# Nanobody design against a winged helix-turn-helix regulator

The target is a winged helix-turn-helix transcriptional regulator from Alphaproteobacteria.

Target sequence: MAAEFLKTLANPNRLIILGRLMKGELCVSDLEKKLDISQSALSQHLSKMRGQGILSRRRDRQQIFYSISDKRVEKFMDLTSELFSKK

Starting nanobody, numbered sequentially: QVQLVESGGGLVQAGGSLKVSCAASGRPISLFAVAWFRQAPGKEREFVSGIDLAGSTDYADSVKGRFTISRDNTKNTVSLQMDSLKPEDTAVYYCAADYFGPLQGRWSNNWAYWGQGTQVTVSS

A model of the two together, with the target as the first chain:
């Protein structure tokens, strides 16, 4: 459980996606516009994080939205930033 | 989550100095890399200066030697001291914050949190 969580988060693009989603849910098109990665790479990352229970997906009309469903993500991001931040 | 508010803009004559500040609320500014961007009328927003989590700083070539970025974690602010100002520095200055700004390469435009901007006008 913990090792799989860390393994899933140990990717720069997935960390960036998570950082964007910490503001709230975003549709796939908005994520693509906010990130410098291909659509296929984005889709693979989203699918992986959803499969691990880190993200949730919902459909609203013709758009698909992702949101963070694992409450540990924010604590992980904050702790990581704190550990690497110069005081 | 984190809200950014810029202040300190105004009108200044060429050769003058001005300090703009970015105050964070809701979260400590120390959790983020922070960068300043600027946008002149009719131009795309461009990188000005950034400071990462480790305190390492970077500057656009056009401002290097004239601008100084600094972070004050106790005041929860990031500031940009602008000296030897030129009319071409006239722009709206924005601060931006992100956990991993430098991770997308050097200071890209794709940042999670943005302030509303503050106008800096340099008259000749």
């Amino acid at each position: 459980m913990a090792a799989e969580f860390l393994k899933t988060l140990a990717n720069p693009n997935r960390l960036i996606i998570l950082g964007r989603l910490m503001k709230g849910e975003l549709c796939v098109s908005d994520l693509e516009k906010k990130l410098d990665i291909s659509q296929s790479a984005l889709s693979q990352h989203l699918s992986k994080m959803r499969g691990q229970g880190i993200l949730s997906r919902r459909r609203d009309r013709q758009q698909i939205f992702y949101s963070i469903s694992d409450k540990r993500v924010e604590k992980f991001m904050d702790l990581t930033s704190e550990l690497f931040s110069k005081k | 989550q984190v809200q950014l508010v810029e202040s300190g803009g105004g009108l200044v004559q060429a050769g003058g100095s001005l300090k703009v500040s970015c105050a964070a609320s809701g979260r400590p500014i120390s959790l983020f890399a922070v960068a300043w961007f600027r946008q002149a009328p009719g131009k795309e927003r461009e990188f000005v200066s950034g400071i990462d989590l480790a305190g390492s700083t970077d500057y656009a070539d056009s401002v290097k030697g004239r601008f100084t970025i600094s972070r004050d974690n106790t005041k929860n602010t990031v500031s940009l001291q602008m000296d030897s100002l030129k009319p071409e520095d006239t722009a709206v200055y924005y601060c931006a914050a992100d956990y991993f700004g430098p991770l997308q390469g050097r200071w890209s435009n794709n940042w999670a949190y943005w302030g509303q901007g503050t106008q800096v006008t340099v008259s000749s």

All structures and binding effects here are computed, and no binder has been made or assayed.

## 1. Positions 27, 53 and 99

The binder takes lysine in place of Arg27, lysine in place of Leu53 and asparagine in place of Tyr99. On the target, Arg27 pairs with Asp78, Leu53 rests on Ser81, Phe84 and Ser85, and Tyr99 covers Met22, Met77 and Ser81 while hydrogen-bonding to Asp78. Predicted binding is weaker, with no reliable pose. Losing nonpolar surface may be responsible.

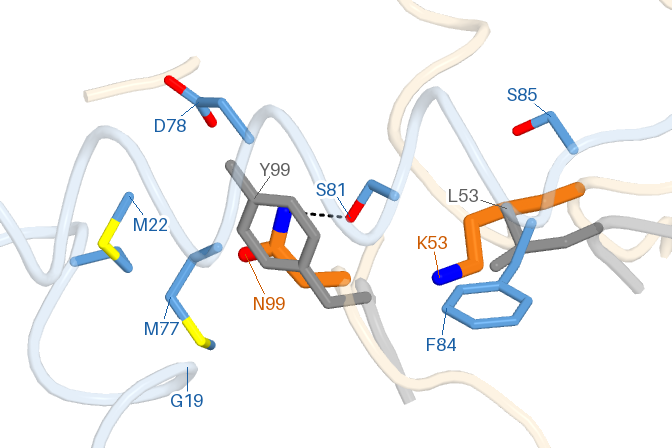
Asn99 and Lys53 near target Met22, Met77 and Phe84, with old side chains gray, new ones orange and target residues blue. Each close-up shows one of several predicted models, with close polar atoms joined by dashes; the description keeps to bonds found in a majority of the models.

## 2. Positions 58 and 110

This step puts tyrosine in place of Asp58, which makes no lasting contact, and proline in place of Asn110, which touches target Arg20 and Lys34. Predicted binding is essentially unchanged, so the starting design stays. Tyr58 finds no partner, while proline preserves the old contacts.

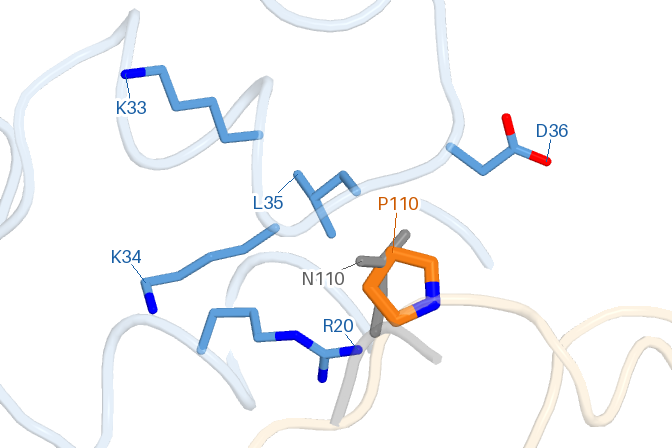
Proline in place of Asn110, beside target Arg20 and Lys34.

## 3. Positions 99 and 112

Next come arginine in place of Tyr99, the ring against the target's methionines, and glycine in place of Ala112, which meets target Arg20 and Lys23. The variant is predicted to bind worse and cannot be placed reliably. A charge may suit the methionines poorly, and glycine may loosen CDR3.

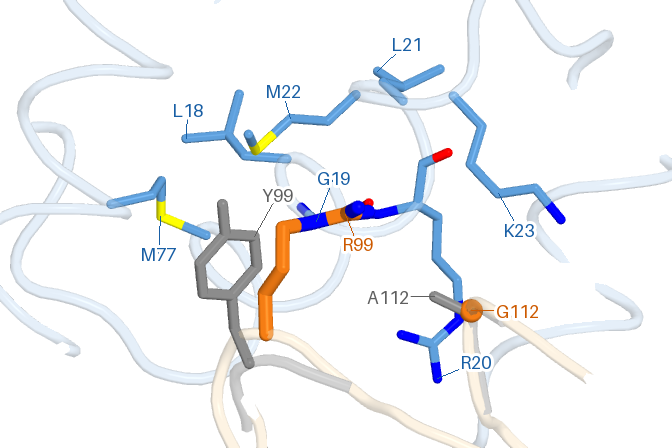
Arg99 and Gly112, laid onto the earlier pose, near target Arg20, Met22 and Met77.

## 4. Positions 103, 112 and 113

CDR3 receives serine in place of Leu103, threonine in place of Ala112 and tryptophan in place of Tyr113. Leu103 grazes target Ile16, Ala112 meets target Arg20 and Lys23, and Tyr113 lies against Lys23. Predicted binding is stronger, making this the best design so far. Thr112 hydrogen-bonds to Arg20 and the larger Trp113 also reaches target Met22, and either could contribute. Ser103 has no stable partner.

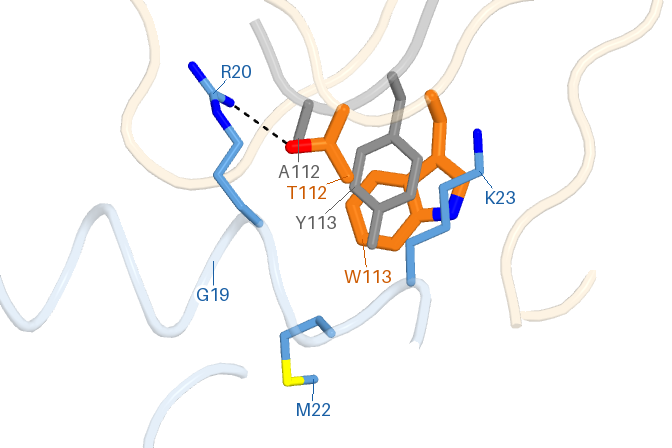
Thr112 and Trp113 with target Arg20, Met22 and Lys23.

## 5. Positions 109 and 110

The mutations are serine in place of Asn109, which lacks steady contacts, and phenylalanine in place of Asn110, which engages target Arg20 and Lys34. The design is predicted to bind better, and both are kept. Ser109 stays free, while Phe110 lies along Arg20 and Lys34, whose long aliphatic stems plausibly suit a ring.

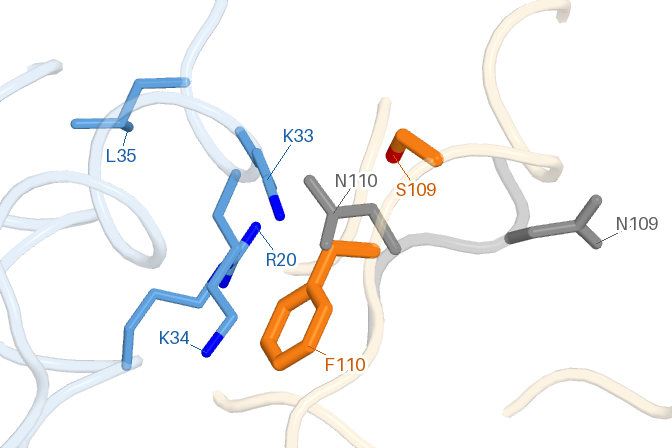
Phe110 and Ser109 near target Arg20 and Lys34.

## 6. Positions 110 and 112

Asparagine returns in place of Phe110, which covers target Arg20 and Lys34, and alanine in place of Thr112, which touches target Lys23. Predicted binding weakens, and neither is retained. Backbone hydrogen bonds form to Arg20 and Lys23, but the packing against both disappears, a possible cause.

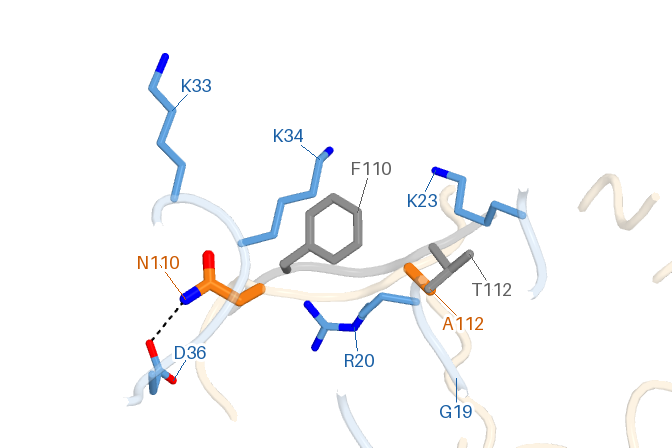
Asn110 and Ala112 beside target Arg20, Lys23 and Lys34.

## 7. Positions 31 and 32

CDR1 takes phenylalanine in place of Leu31, which sits against target Asp78, Ser81 and Glu82, and glutamate in place of Phe32, which brushes Ser81. Predicted binding is much weaker, and the pose is uncertain. Glutamate may be repelled by this acidic helix, or the new ring may crowd it.

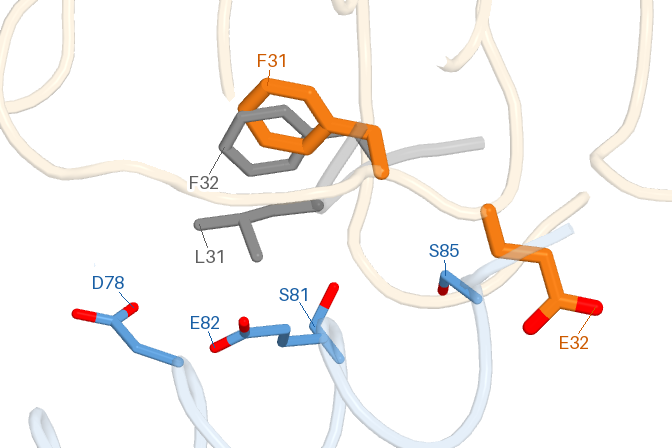
Phe31 and Glu32 near target Asp78, Ser81 and Glu82.

## 8. Positions 31, 32 and 106

Here the binder has methionine in place of Leu31 and glutamate in place of Phe32, both near target Ser81, plus tyrosine in place of Arg106, which forms a salt bridge with target Asp36. It is predicted to bind far worse, without a dependable pose. Suspicion falls on Glu32, shared with the previous step, though it is never tried alone.

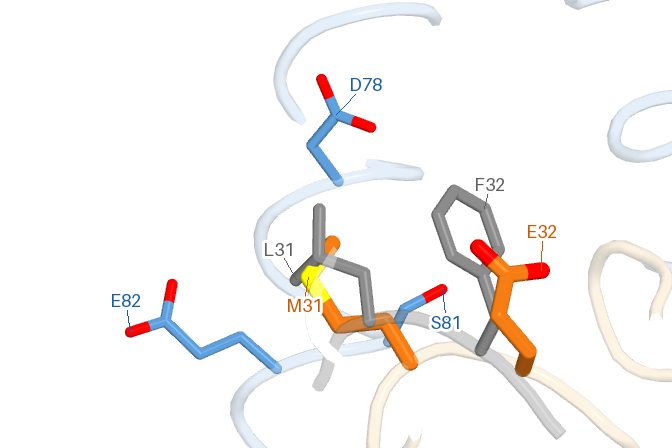
Met31 and Glu32 near target Asp78, Ser81 and Glu82.

## 9. Positions 27, 54 and 113

This variant carries tyrosine in place of Arg27, glutamate in place of Ala54 and tyrosine in place of Trp113. On the target, Arg27 pairs with Glu74 and Asp78, Ala54 skims Lys86, and Trp113 covers Met22 and Lys23. Predicted binding is far weaker, and no trustworthy pose emerges. Removing the positive charge opposite the acids is one plausible cause.

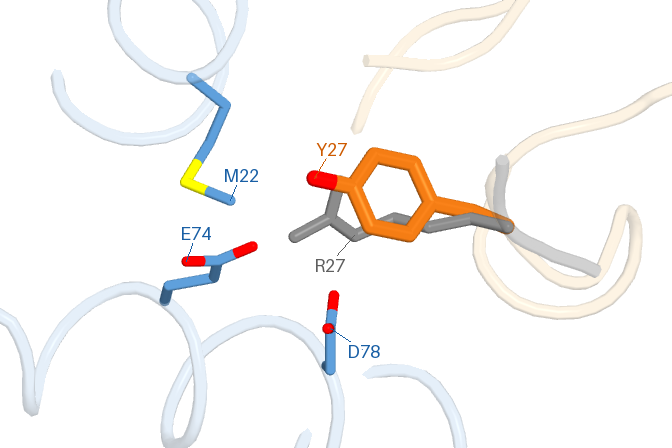
Tyr27, laid onto the earlier pose, near target Glu74 and Asp78.

## 10. Positions 31 and 53

The step introduces histidine in place of Leu31, against target Asp78, Ser81 and Glu82, and phenylalanine in place of Leu53, against target Ser81 and Ser85. The result is predicted to bind worse. His31 keeps its contacts, while Phe53 reaches target Phe84 but loses a backbone hydrogen bond with target Lys86, perhaps because its bulk shifts CDR2.

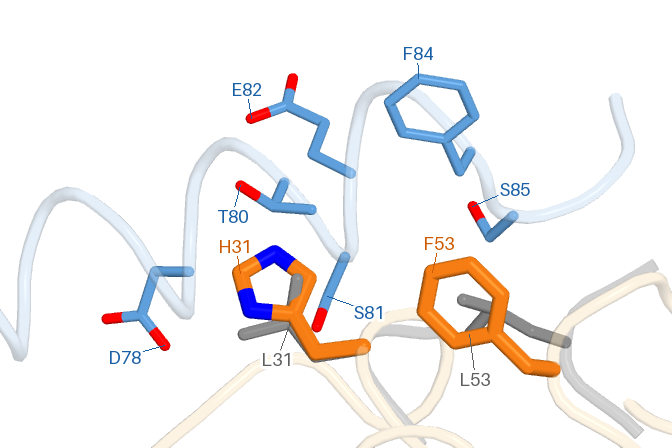
His31 and Phe53 along target Asp78, Ser81, Phe84 and Ser85.

## 11. Positions 27 and 30

CDR1 receives lysine in place of Arg27, the partner of target Glu74 and Asp78, and lysine in place of Ser30, whose backbone bonds to target Ser85. Stronger binding is predicted, and both carry forward. Lys27 preserves the salt bridges and Lys30 adds one with target Glu82, probably a better match to the helix's charge.

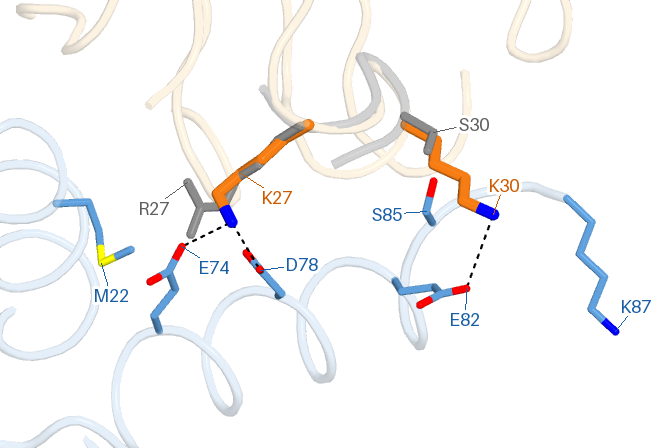
Lys27 and Lys30 facing target Glu74, Asp78 and Glu82.

## 12. Positions 54 and 110

Next are lysine in place of Ala54, which grazes target Phe84 and Lys86, and proline in place of Phe110, now touching target Arg20, Lys33 and Lys34. This is predicted to bind better and becomes the best design so far. Lys54 remains peripheral, but CDR3 rearranges: Asp98 switches its salt bridge from Arg20 to Lys34, the backbones of Gly101 and Pro110 bond to Lys34, and Phe100 reaches target Ile16. Proline may favor this shape, although its earlier, neutral appearance suggests that context matters.

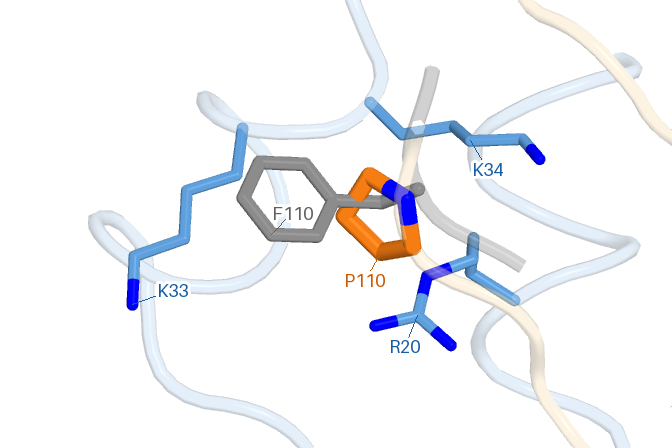
Proline in place of Phe110, beside target Arg20, Lys33 and Lys34.

## 13. Positions 98 and 110

The binder takes phenylalanine in place of Asp98 and leucine in place of Pro110, both of which hold target Lys34. Predicted binding is much weaker. Phe98 finds no steady partner, Leu110 moves to target Ile16, and binder Gly101 releases Lys34, suggesting that the network around this lysine matters.

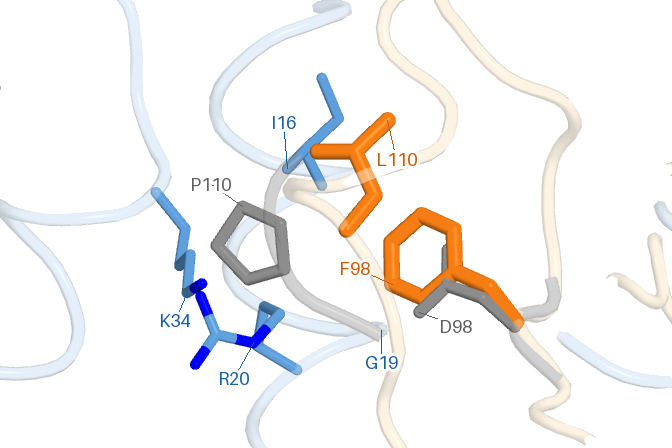
Phe98 and Leu110 near target Ile16 and Lys34, with the old binder laid onto the new pose.

## 14. Positions 98 and 110 with aspartate

Phenylalanine in place of Asp98 now accompanies aspartate in place of Pro110, altering the same partners of target Lys34. The variant is predicted to bind worse than the best design so far, though less severely than the leucine version. Phe98 contacts target Ile16, Gly19 and Arg20, and Asp110 forms a salt bridge with Arg20. An acid here apparently offsets part of the loss.

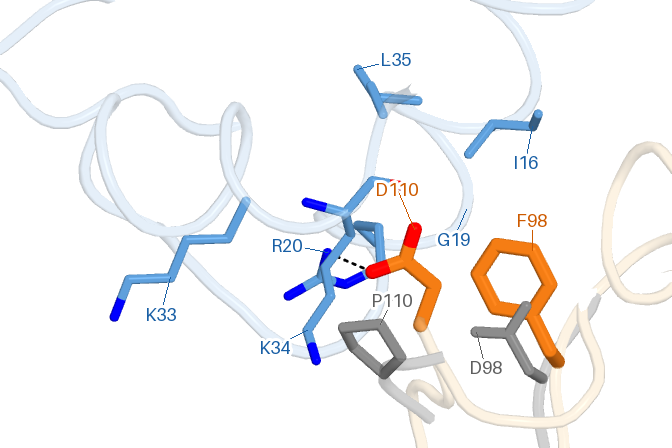
Phe98 and Asp110 with target Ile16, Arg20 and Lys34.

## 15. Positions 53 and 100

The mutations are glutamine in place of Leu53, which touches target Ser85 and Lys86, and arginine in place of Phe100, which nestles against target Leu15, Ile16 and Met77. Far weaker binding is predicted, with an unresolved pose. Putting a charge into that hydrophobic patch is the likelier cause.

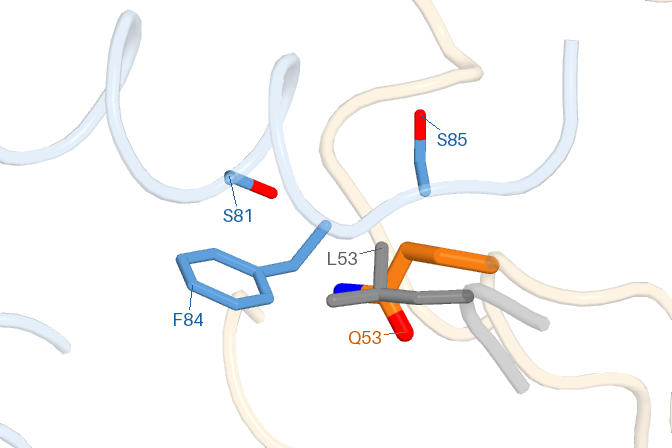
Gln53, laid onto the earlier pose, near target Phe84 and Ser85.

## 16. Positions 30 and 104

This step puts serine in place of Lys30, paired with target Glu82, and phenylalanine in place of Gln104, hydrogen-bonded to target Asp36. The design is predicted to bind much worse. Ser30 only brushes target Ser85, and Phe104 touches Asp36 without bonding to it. CDR3 also loses its bonds to target Lys34, so several losses may add up.

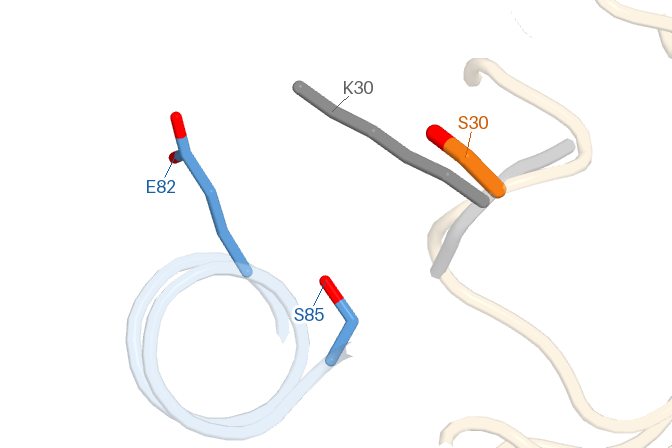
Serine in place of Lys30, near target Glu82 and Ser85.

## 17. Positions 53 and 55

CDR2 takes threonine in place of Leu53, which touches target Ser85 and Lys86, and arginine in place of Gly55, which grazes Lys86. Predicted binding is stronger, and both are kept. Thr53 preserves the contacts, Arg55 hydrogen-bonds to the backbone of target Lys87, and binder Lys54 settles against Lys86. A closer hold on the target's tail may explain the gain.

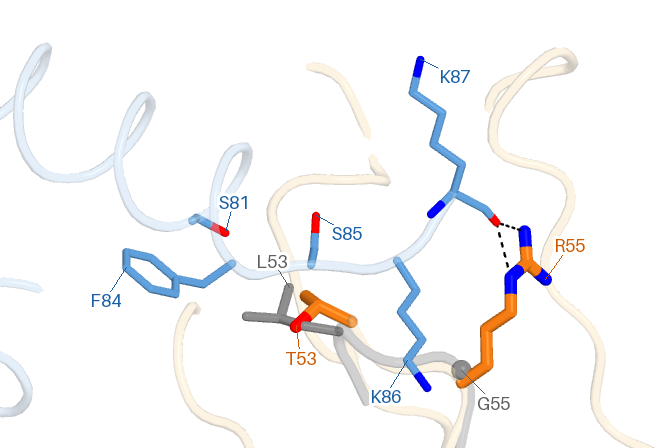
Thr53 and Arg55 beside target Ser85, Lys86 and Lys87.

## What the target favors

The best design overall combines steps 4, 5, 11, 12 and 17, and is predicted to bind far better than the start.

Final sequence: QVQLVESGGGLVQAGGSLKVSCAASGKPIKLFAVAWFRQAPGKEREFVSGIDTKRSTDYADSVKGRFTISRDNTKNTVSLQMDSLKPEDTAVYYCAADYFGPSQGRWSSPWTWWGQGTQVTVSS

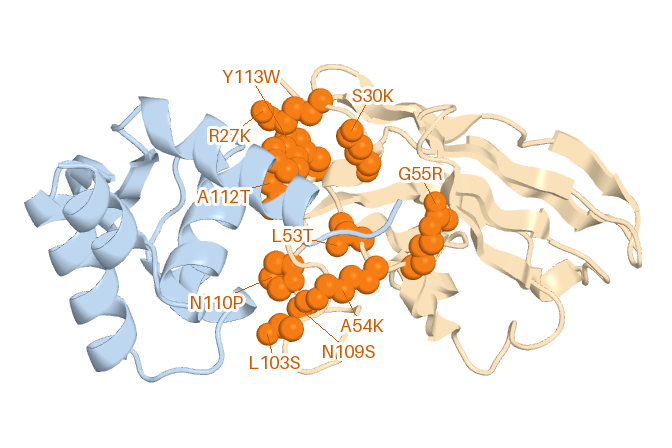
The final complex, with the target pale blue, the binder pale orange and mutated side chains as orange spheres.

Although mutations were always made in groups, the predictions favor a consistent pattern. The target's nonpolar Leu15, Ile16, Met22 and Met77 suit the binder's aromatic Tyr99, Phe100 and Trp113. Its acidic Glu74, Asp78 and Glu82 suit positive residues at binder positions 27 and 30, with leucine at 31.

Target Lys34 favors an acid at binder position 98 and proline at 110, while Thr112 and Gln104 offer polar side chains to target Arg20 and Asp36. The target's tail suits a compact residue at binder position 53 that preserves backbone pairing, together with arginine at 55.

The predictions discourage polar or charged replacements for binder Tyr99 and Phe100, glutamate at 32, and removal of the charges at 27, 30 or 98.